The starting design was a 91-residue minibinder with no reliably predicted position on its target, a competence protein from Helicobacter.

Target sequence, possibly a single domain of the protein: MKFRLAHAPYIANKIALDLSTCGFVSILHGLESIAKVAEQYISQDIQEEARIEEKARDLLEENLDEIEFMQADEHQLFWRIKKKLAENENFILNFEDRYNNLAHKILNELFEEDLIDSATSETRIVNVIFKAINGYSKIYSEIEDIVQERIANYKRKIIFGSEEYELIFDKLYQEELKKKGFL

Starting binder: SLADVLVNNIGGMNIPQLQAVINYLIALILPLDMADILAEYFYQIAKAIGDKKLAKKLEKKMKVLRKQLKKLKKKLAKVRKELAKKEKEAQ

Co-folded model of the target and the binder:
Amino acid sequence: MKFRLAHAPYIANKIALDLSTCGFVSILHGLESIAKVAEQYISQDIQEEARIEEKARDLLEENLDEIEFMQADEHQLFWRIKKKLAENENFILNFEDRYNNLAHKILNELFEEDLIDSATSETRIVNVIFKAINGYSKIYSEIEDIVQERIANYKRKIIFGSEEYELIFDKLYQEELKKKGFL
Amino acid sequence: SLADVLVNNIGGMNIPQLQAVINYLIALILPLDMADILAEYFYQIAKAIGDKKLAKKLEKKMKVLRKQLKKLKKKLAKVRKELAKKEKEAQ
Repeated sequence: MKFRLAHAPYIANKIALDLSTCGFVSILHGLESIAKVAEQYISQDIQEEARIEEKARDLLEENLDEIEFMQADEHQLFWRIKKKLAENENFILNFEDRYNNLAHKILNELFEEDLIDSATSETRIVNVIFKAINGYSKIYSEIEDIVQERIANYKRKIIFGSEEYELIFDKLYQEELKKKGFL
Repeated sequence: SLADVLVNNIGGMNIPQLQAVINYLIALILPLDMADILAEYFYQIAKAIGDKKLAKKLEKKMKVLRKQLKKLKKKLAKVRKELAKKEKEAQ
């Protein structure tokens, strides 16, 4: 499941919480410092995929005359180009492998900045971080559906894409995340 | 070739110079990747409609492109390994 940049703070806060409650990691400089590191790495991962997709769109545009002349499927070509660009840049597209790699990067930085300490294996700590990331990937679509349903059930019609819609969506999204233990 | 000259001399390069070589190699690779993607797309169509002459022509084109791509991607991997080494030494 593909993350959006707006998801990064929520995933980061979940990582910090899970590290603080797992029972085998000591928090040396507070949860906010951990969340800041996690958010930075998650945001960078999301932005790298966005950059690859932008480049894929640019390559499609550069070849648009040939593509249109041949009546090629632009959606299928976009996917083929994206896969090739990711391969060239060593960007992992498989979500499980991608999230495991991201968890390792986060953990390495947490140790390098002396934000945590632990006597346990690195594998156990990486798994805590991975489960927070992977767990969020499985639930955010359900939460979005629930929030959209709640807004649709308002007595007053709220126009999709309006500023009011976005503010209400964000508020309800945070409420539903809290119900599921991700806040 | 310029690519060969640059890659054979990476040991003396600093981090910005190595990144510039990487960018140059990527610029050589991307047009060939695009040509290969289009060739493979139309190869599948040629096979599906039974145009054996076009399918054979596209297969030959992909073979030439992939041989050149393999050489360039090996050079890219070599330069990236050197960059990673220099970045570790700078820590």

All structures and binding outcomes here were predicted by computer rather than measured. Each variant was compared with the baseline, the best design up to that point.

## Variant 1: Y41F

Y41F appeared to compromise predicted binding. The swap removed the hydroxyl from Tyr41 on the binder's second helix. Neither version had a dependable placement on the target, so contacts could not explain the result. The starting design remained the baseline.

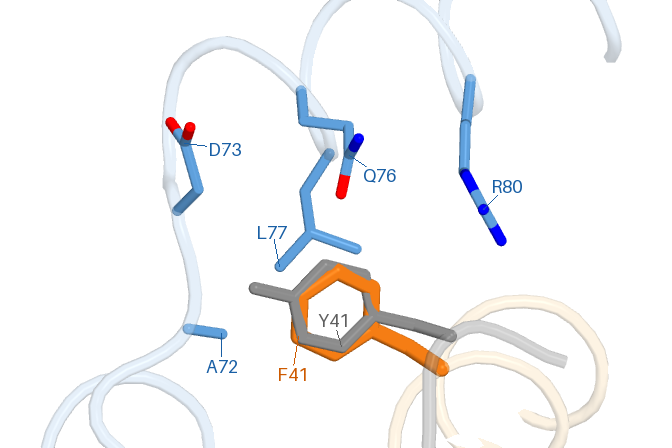
Y41F near target Ala72, Asp73, Gln76, Leu77 and Arg80, with the old side chain gray, the new one orange and target residues blue. These views use one predicted model apiece and draw its polar contacts as dashes; some don't hold up in repeat predictions, and the text doesn't count them.

## Variant 2: E40D+I49R

The E40D+I49R variant was predicted to gain affinity. The binder now took up a well-defined position, in which Asp40 on its second helix formed a salt bridge with target Arg80. Further along that helix, Arg49 donated a hydrogen bond to the backbone of target Met70, which an isoleucine side chain cannot do.

These polar links may have fixed the helix in register, though neither swap was tested alone. Both were carried forward.

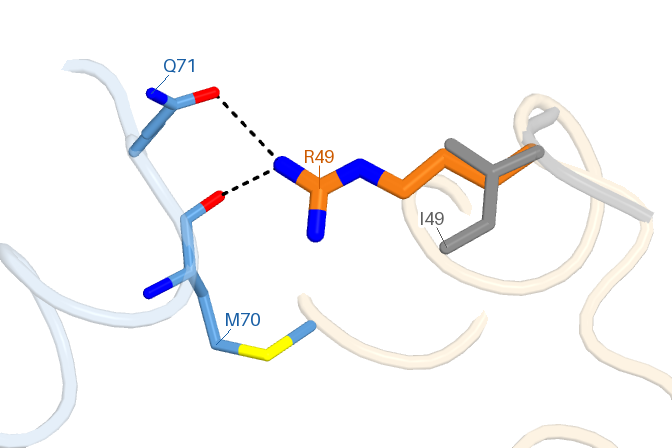
I49R beside target Met70 and Gln71, with the old binder laid onto the new pose.

## Variant 3: M34Y

Given M34Y, the model expected diminished binding. Met34, on the binder's second helix, had rested against target Leu59 and Ile81. Tyrosine kept Leu59 but traded Ile81 for Leu85, and the binder's own Arg80 lost its hydrogen bond to the backbone of target Asn88. The rigid ring may have been too bulky for this hydrophobic patch, and the swap was dropped.

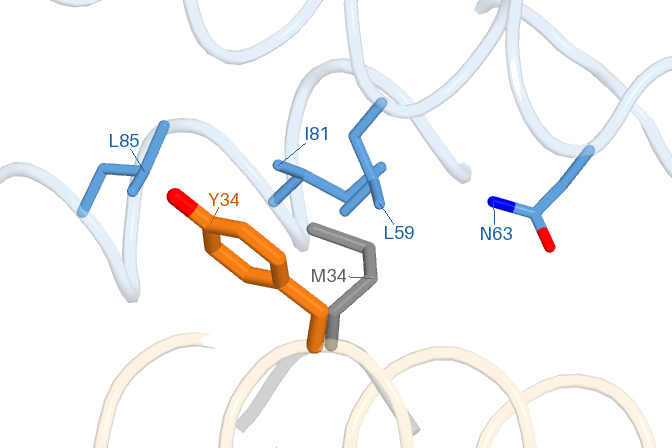
M34Y with target Leu59, Asn63, Ile81 and Leu85.

## Variant 4: D33H+I45F

With D33H+I45F on the binder, predicted binding fell far below the baseline. On the second helix, Asp33 had lain against target Lys84 and hydrogen-bonded to target Asn88, while Ile45 had touched target Met70 and Ala72. After the swaps, the binder could no longer be placed reliably. Removing an acid beside a lysine or crowding position 45 could have been responsible, and neither swap was kept.

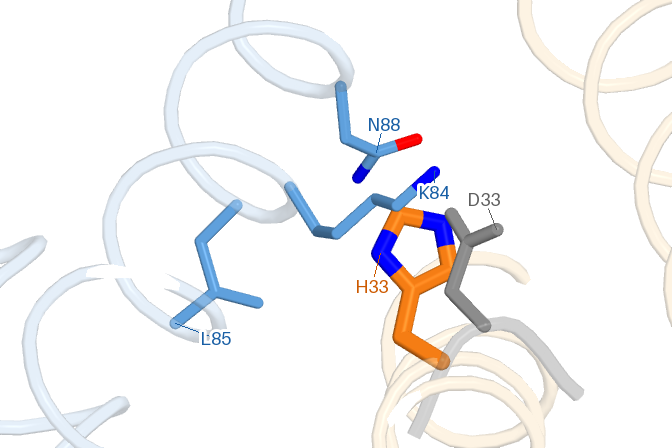
D33H with target Lys84, Leu85 and Asn88.

## Variant 5: F42L

F42L appeared to weaken modelled binding. Phe42, on the binder's second helix, had spanned target Glu66, Ile67 and Met70, whereas leucine reached only Met70. Nearby contacts shifted too: binder Tyr41, for example, gained target Met70 but lost target Arg80 and a hydrogen bond to Gln76. Leucine is also hydrophobic, so the breadth of the ring probably mattered. Phe42 stayed.

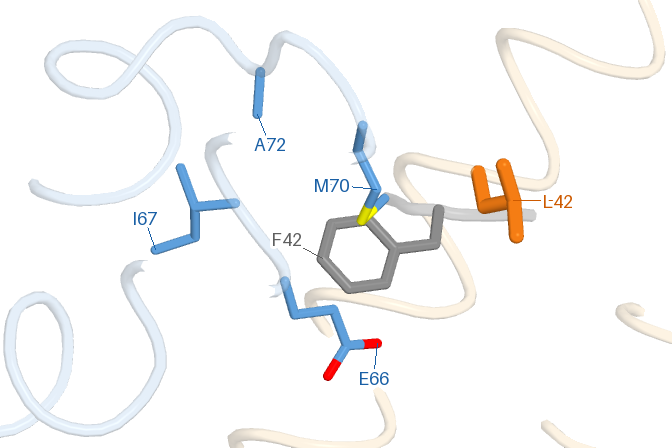
F42L with target Glu66, Ile67, Met70 and Ala72.

## Variant 6: F42I+R80P

The F42I+R80P variant was expected to lose affinity. Like leucine, isoleucine at binder position 42 touched only target Met70. On the binder's third helix, Pro80 made no lasting contact where arginine had bonded to the backbone of target Asn88. Binder Tyr41 also let go of target Gln76 and Arg80.

The result fitted a need for the ring at 42, but proline can disrupt a helix, so the blame could not be assigned. The baseline stood.

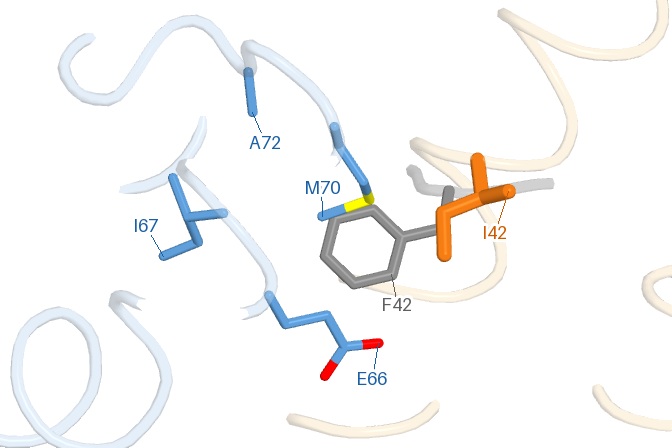
F42I with target Glu66, Ile67, Met70 and Ala72.

## Variant 7: I26Q+I45Y

Given I26Q+I45Y, the model expected greatly diminished binding. On the binder's second helix, Ile26 had only grazed target Asn88, while Ile45 had sat against target Met70 and Ala72. The variant had no trustworthy placement and was set aside.

An aromatic residue at 45 had again accompanied a large loss, suggesting limited room there, although a partner swap clouded both cases.

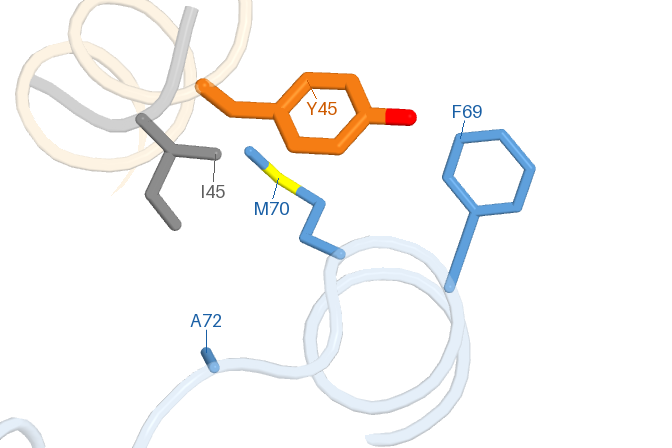
I45Y with target Phe69, Met70 and Ala72.

## Variant 8: L54Q

L54Q on the binder brought predicted binding down. Leu54, on the third helix, had leaned on target Met70, and glutamine did the same, so the contacts alone did not explain the loss. A polar amide was plausibly a poorer partner for the greasy methionine side chain. Leu54 was retained.

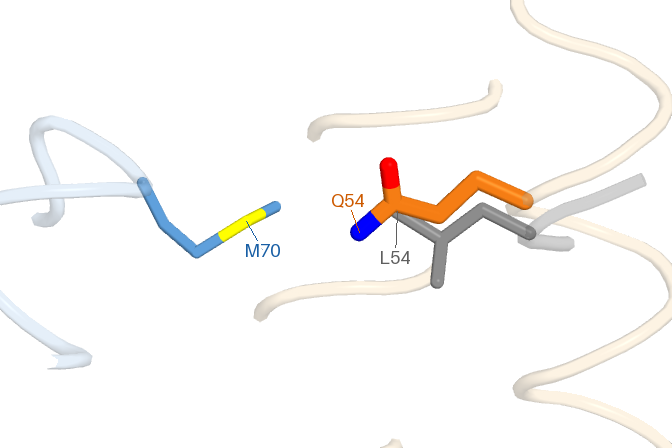
L54Q with target Met70.

## Variant 9: I37M+R80S

I37M+R80S appeared roughly neutral for predicted binding. Met37, on the binder's second helix, covered target Arg80, Ile81 and Lys84 as isoleucine had, while binder Ser80 gave up the backbone bond to target Asn88.

Among other shifts, binder Asp40 lost its salt bridge, and binder Asp33 exchanged its hydrogen bond to target Asn88 for a salt bridge with Lys84. Gains and losses may have cancelled, and the baseline was unchanged.

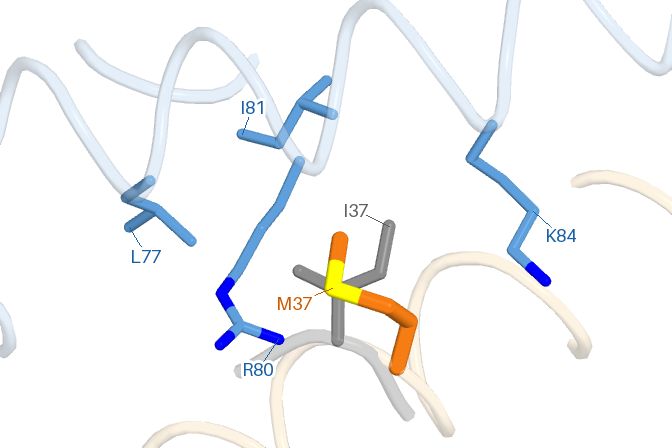
I37M with target Leu77, Arg80, Ile81 and Lys84.

## Variant 10: Y41L

The Y41L variant was predicted to keep about the affinity of the baseline. Binder Tyr41 had nestled among target Ala72, Gln76, Leu77 and Arg80, hydrogen-bonding to Gln76 and the Asp73 backbone. Leucine retained only Ala72 and Leu77, and binder Leu54 slipped off target Met70. The tyrosine's extensive contacts apparently added little net benefit, but leucine offered no gain and was not adopted.

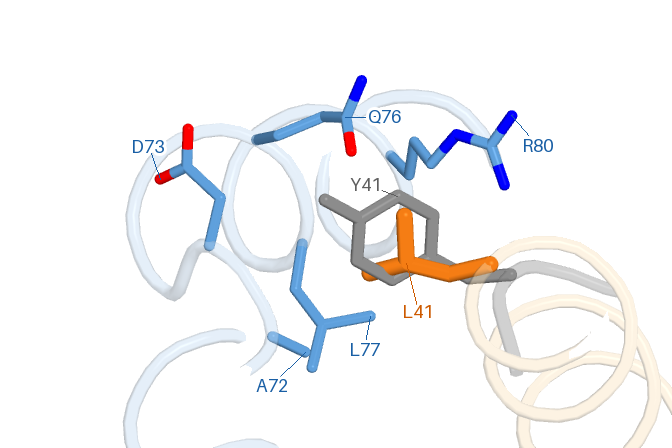
Y41L with target Ala72, Asp73, Gln76, Leu77 and Arg80.

## Variant 11: R80K

Given R80K, the model expected essentially unaltered binding. Lysine preserved the charge at binder position 80 but held no persistent contact with the target. The backbone bond to target Asn88 disappeared, as did that from binder Tyr41 to target Asp73, suggesting that both were dispensable. The baseline kept its arginine.

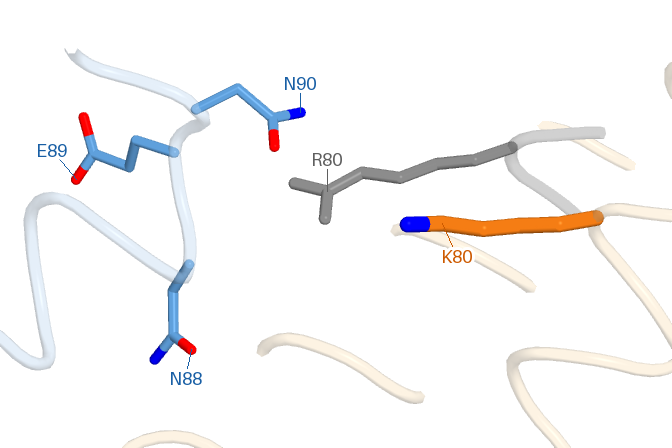
Binder R80K with target Asn88, Glu89 and Asn90.

## Variant 12: M34V

M34V on the binder raised predicted binding above the baseline. Valine still touched target Leu59 but no longer reached Ile81. Elsewhere, binder Phe42 gained target Ala72, and binder Tyr41 lost its bond to the target Asp73 backbone.

Together with the tyrosine result, this suggested that a compact side chain at 34 let the helix seat better. M34V was carried forward.

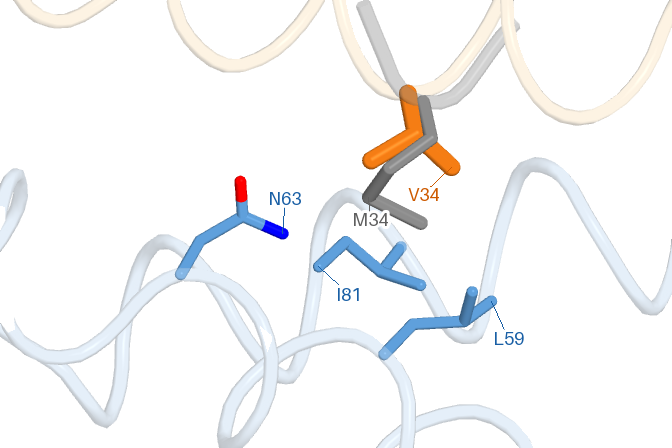
M34V with target Leu59, Asn63 and Ile81.

## Variant 13: L30T

L30T appeared to boost computed binding. Leu30, on the binder's second helix, had contacted target Leu59 and Leu85, and threonine kept only Leu59. Binder Tyr41 regained its backbone bond to target Asp73, while binder Gln44 lost a hydrogen bond to target Arg80.

These exchanges gave no clear explanation, though a smaller residue a turn away from Val34 may have eased the fit. L30T joined the baseline.

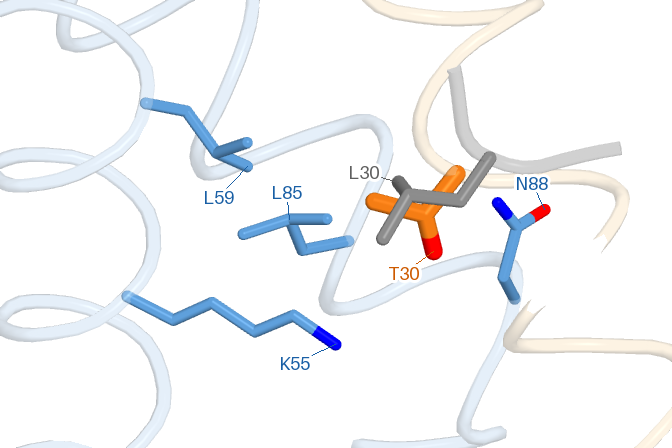
L30T with target Lys55, Leu59, Leu85 and Asn88.

## Variant 14: Y41N

The Y41N variant was expected to roughly match the baseline in affinity. Asparagine touched target Leu77 and hydrogen-bonded to Gln76, giving up the tyrosine's contacts with Ala72, Asp73 and Arg80. Binder Val34 meanwhile reached target Ile81. As with leucine, the ring seemed unnecessary once the binder was seated. The swap was not carried forward.

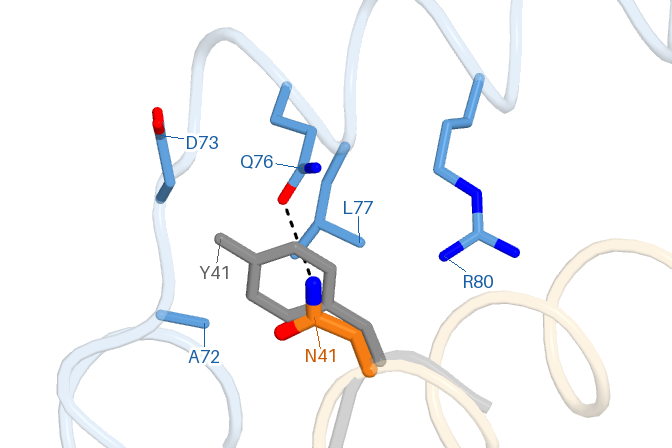
Y41N with target Ala72, Asp73, Gln76, Leu77 and Arg80.

## Variant 15: V34Y

Given V34Y, the model expected sharply diminished binding. Where valine had touched only target Leu59, tyrosine pressed against Leu59, Asn63 and Ile81 and hydrogen-bonded to Asn63 and the Leu59 backbone. However, binder Leu38 lost target Ile67. The ring may have propped the helix away from the target, gaining local contacts at the expense of overall fit. Val34 stayed.

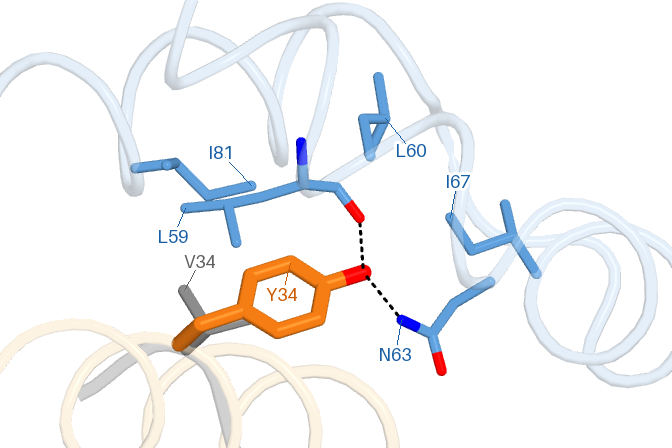
V34Y with target Leu59, Leu60, Asn63, Ile67 and Ile81.

## The resulting design

The best design was variant 13, carrying L30T+M34V+E40D+I49R. Its predicted binding was far better than that of the start, and its interface was modelled with confidence.

Final binder: SLADVLVNNIGGMNIPQLQAVINYLIALITPLDVADILADYFYQIAKARGDKKLAKKLEKKMKVLRKQLKKLKKKLAKVRKELAKKEKEAQ

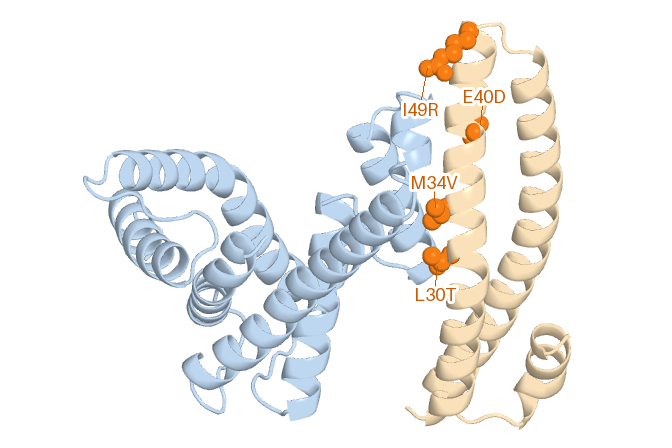
The whole final complex, with the target pale blue, the binder pale orange and side chains that differ from the start as orange spheres.

## What the target wanted

The predictions favored a binder whose second helix laid a hydrophobic stripe, made of Val34, Ile37, Leu38, Phe42 and Ile45, across target Leu59, Ile67, Met70, Ala72, Leu77 and Ile81. Around target Met70, they preferred a broad aromatic ring at binder position 42 and a nonpolar side chain at 54. Beside target Leu59 they preferred compact residues, threonine at 30 and valine at 34.

Polar links bordered the stripe. Binder Asp40 and Arg49, favored as a pair, engaged target Arg80 and the Met70–Gln71 segment respectively, while binder Asp33 met target Lys84 and Asn88. Binder positions 37, 41 and 80 tolerated some substitution, although Y41F had fared worse in the starting design.

The predictions argued against tyrosine at binder position 34, a smaller aliphatic residue at 42 and glutamine at 54. Aromatic residues at 45, histidine at 33, glutamine at 26 and proline at 80 also warranted caution, though each was seen only alongside another swap.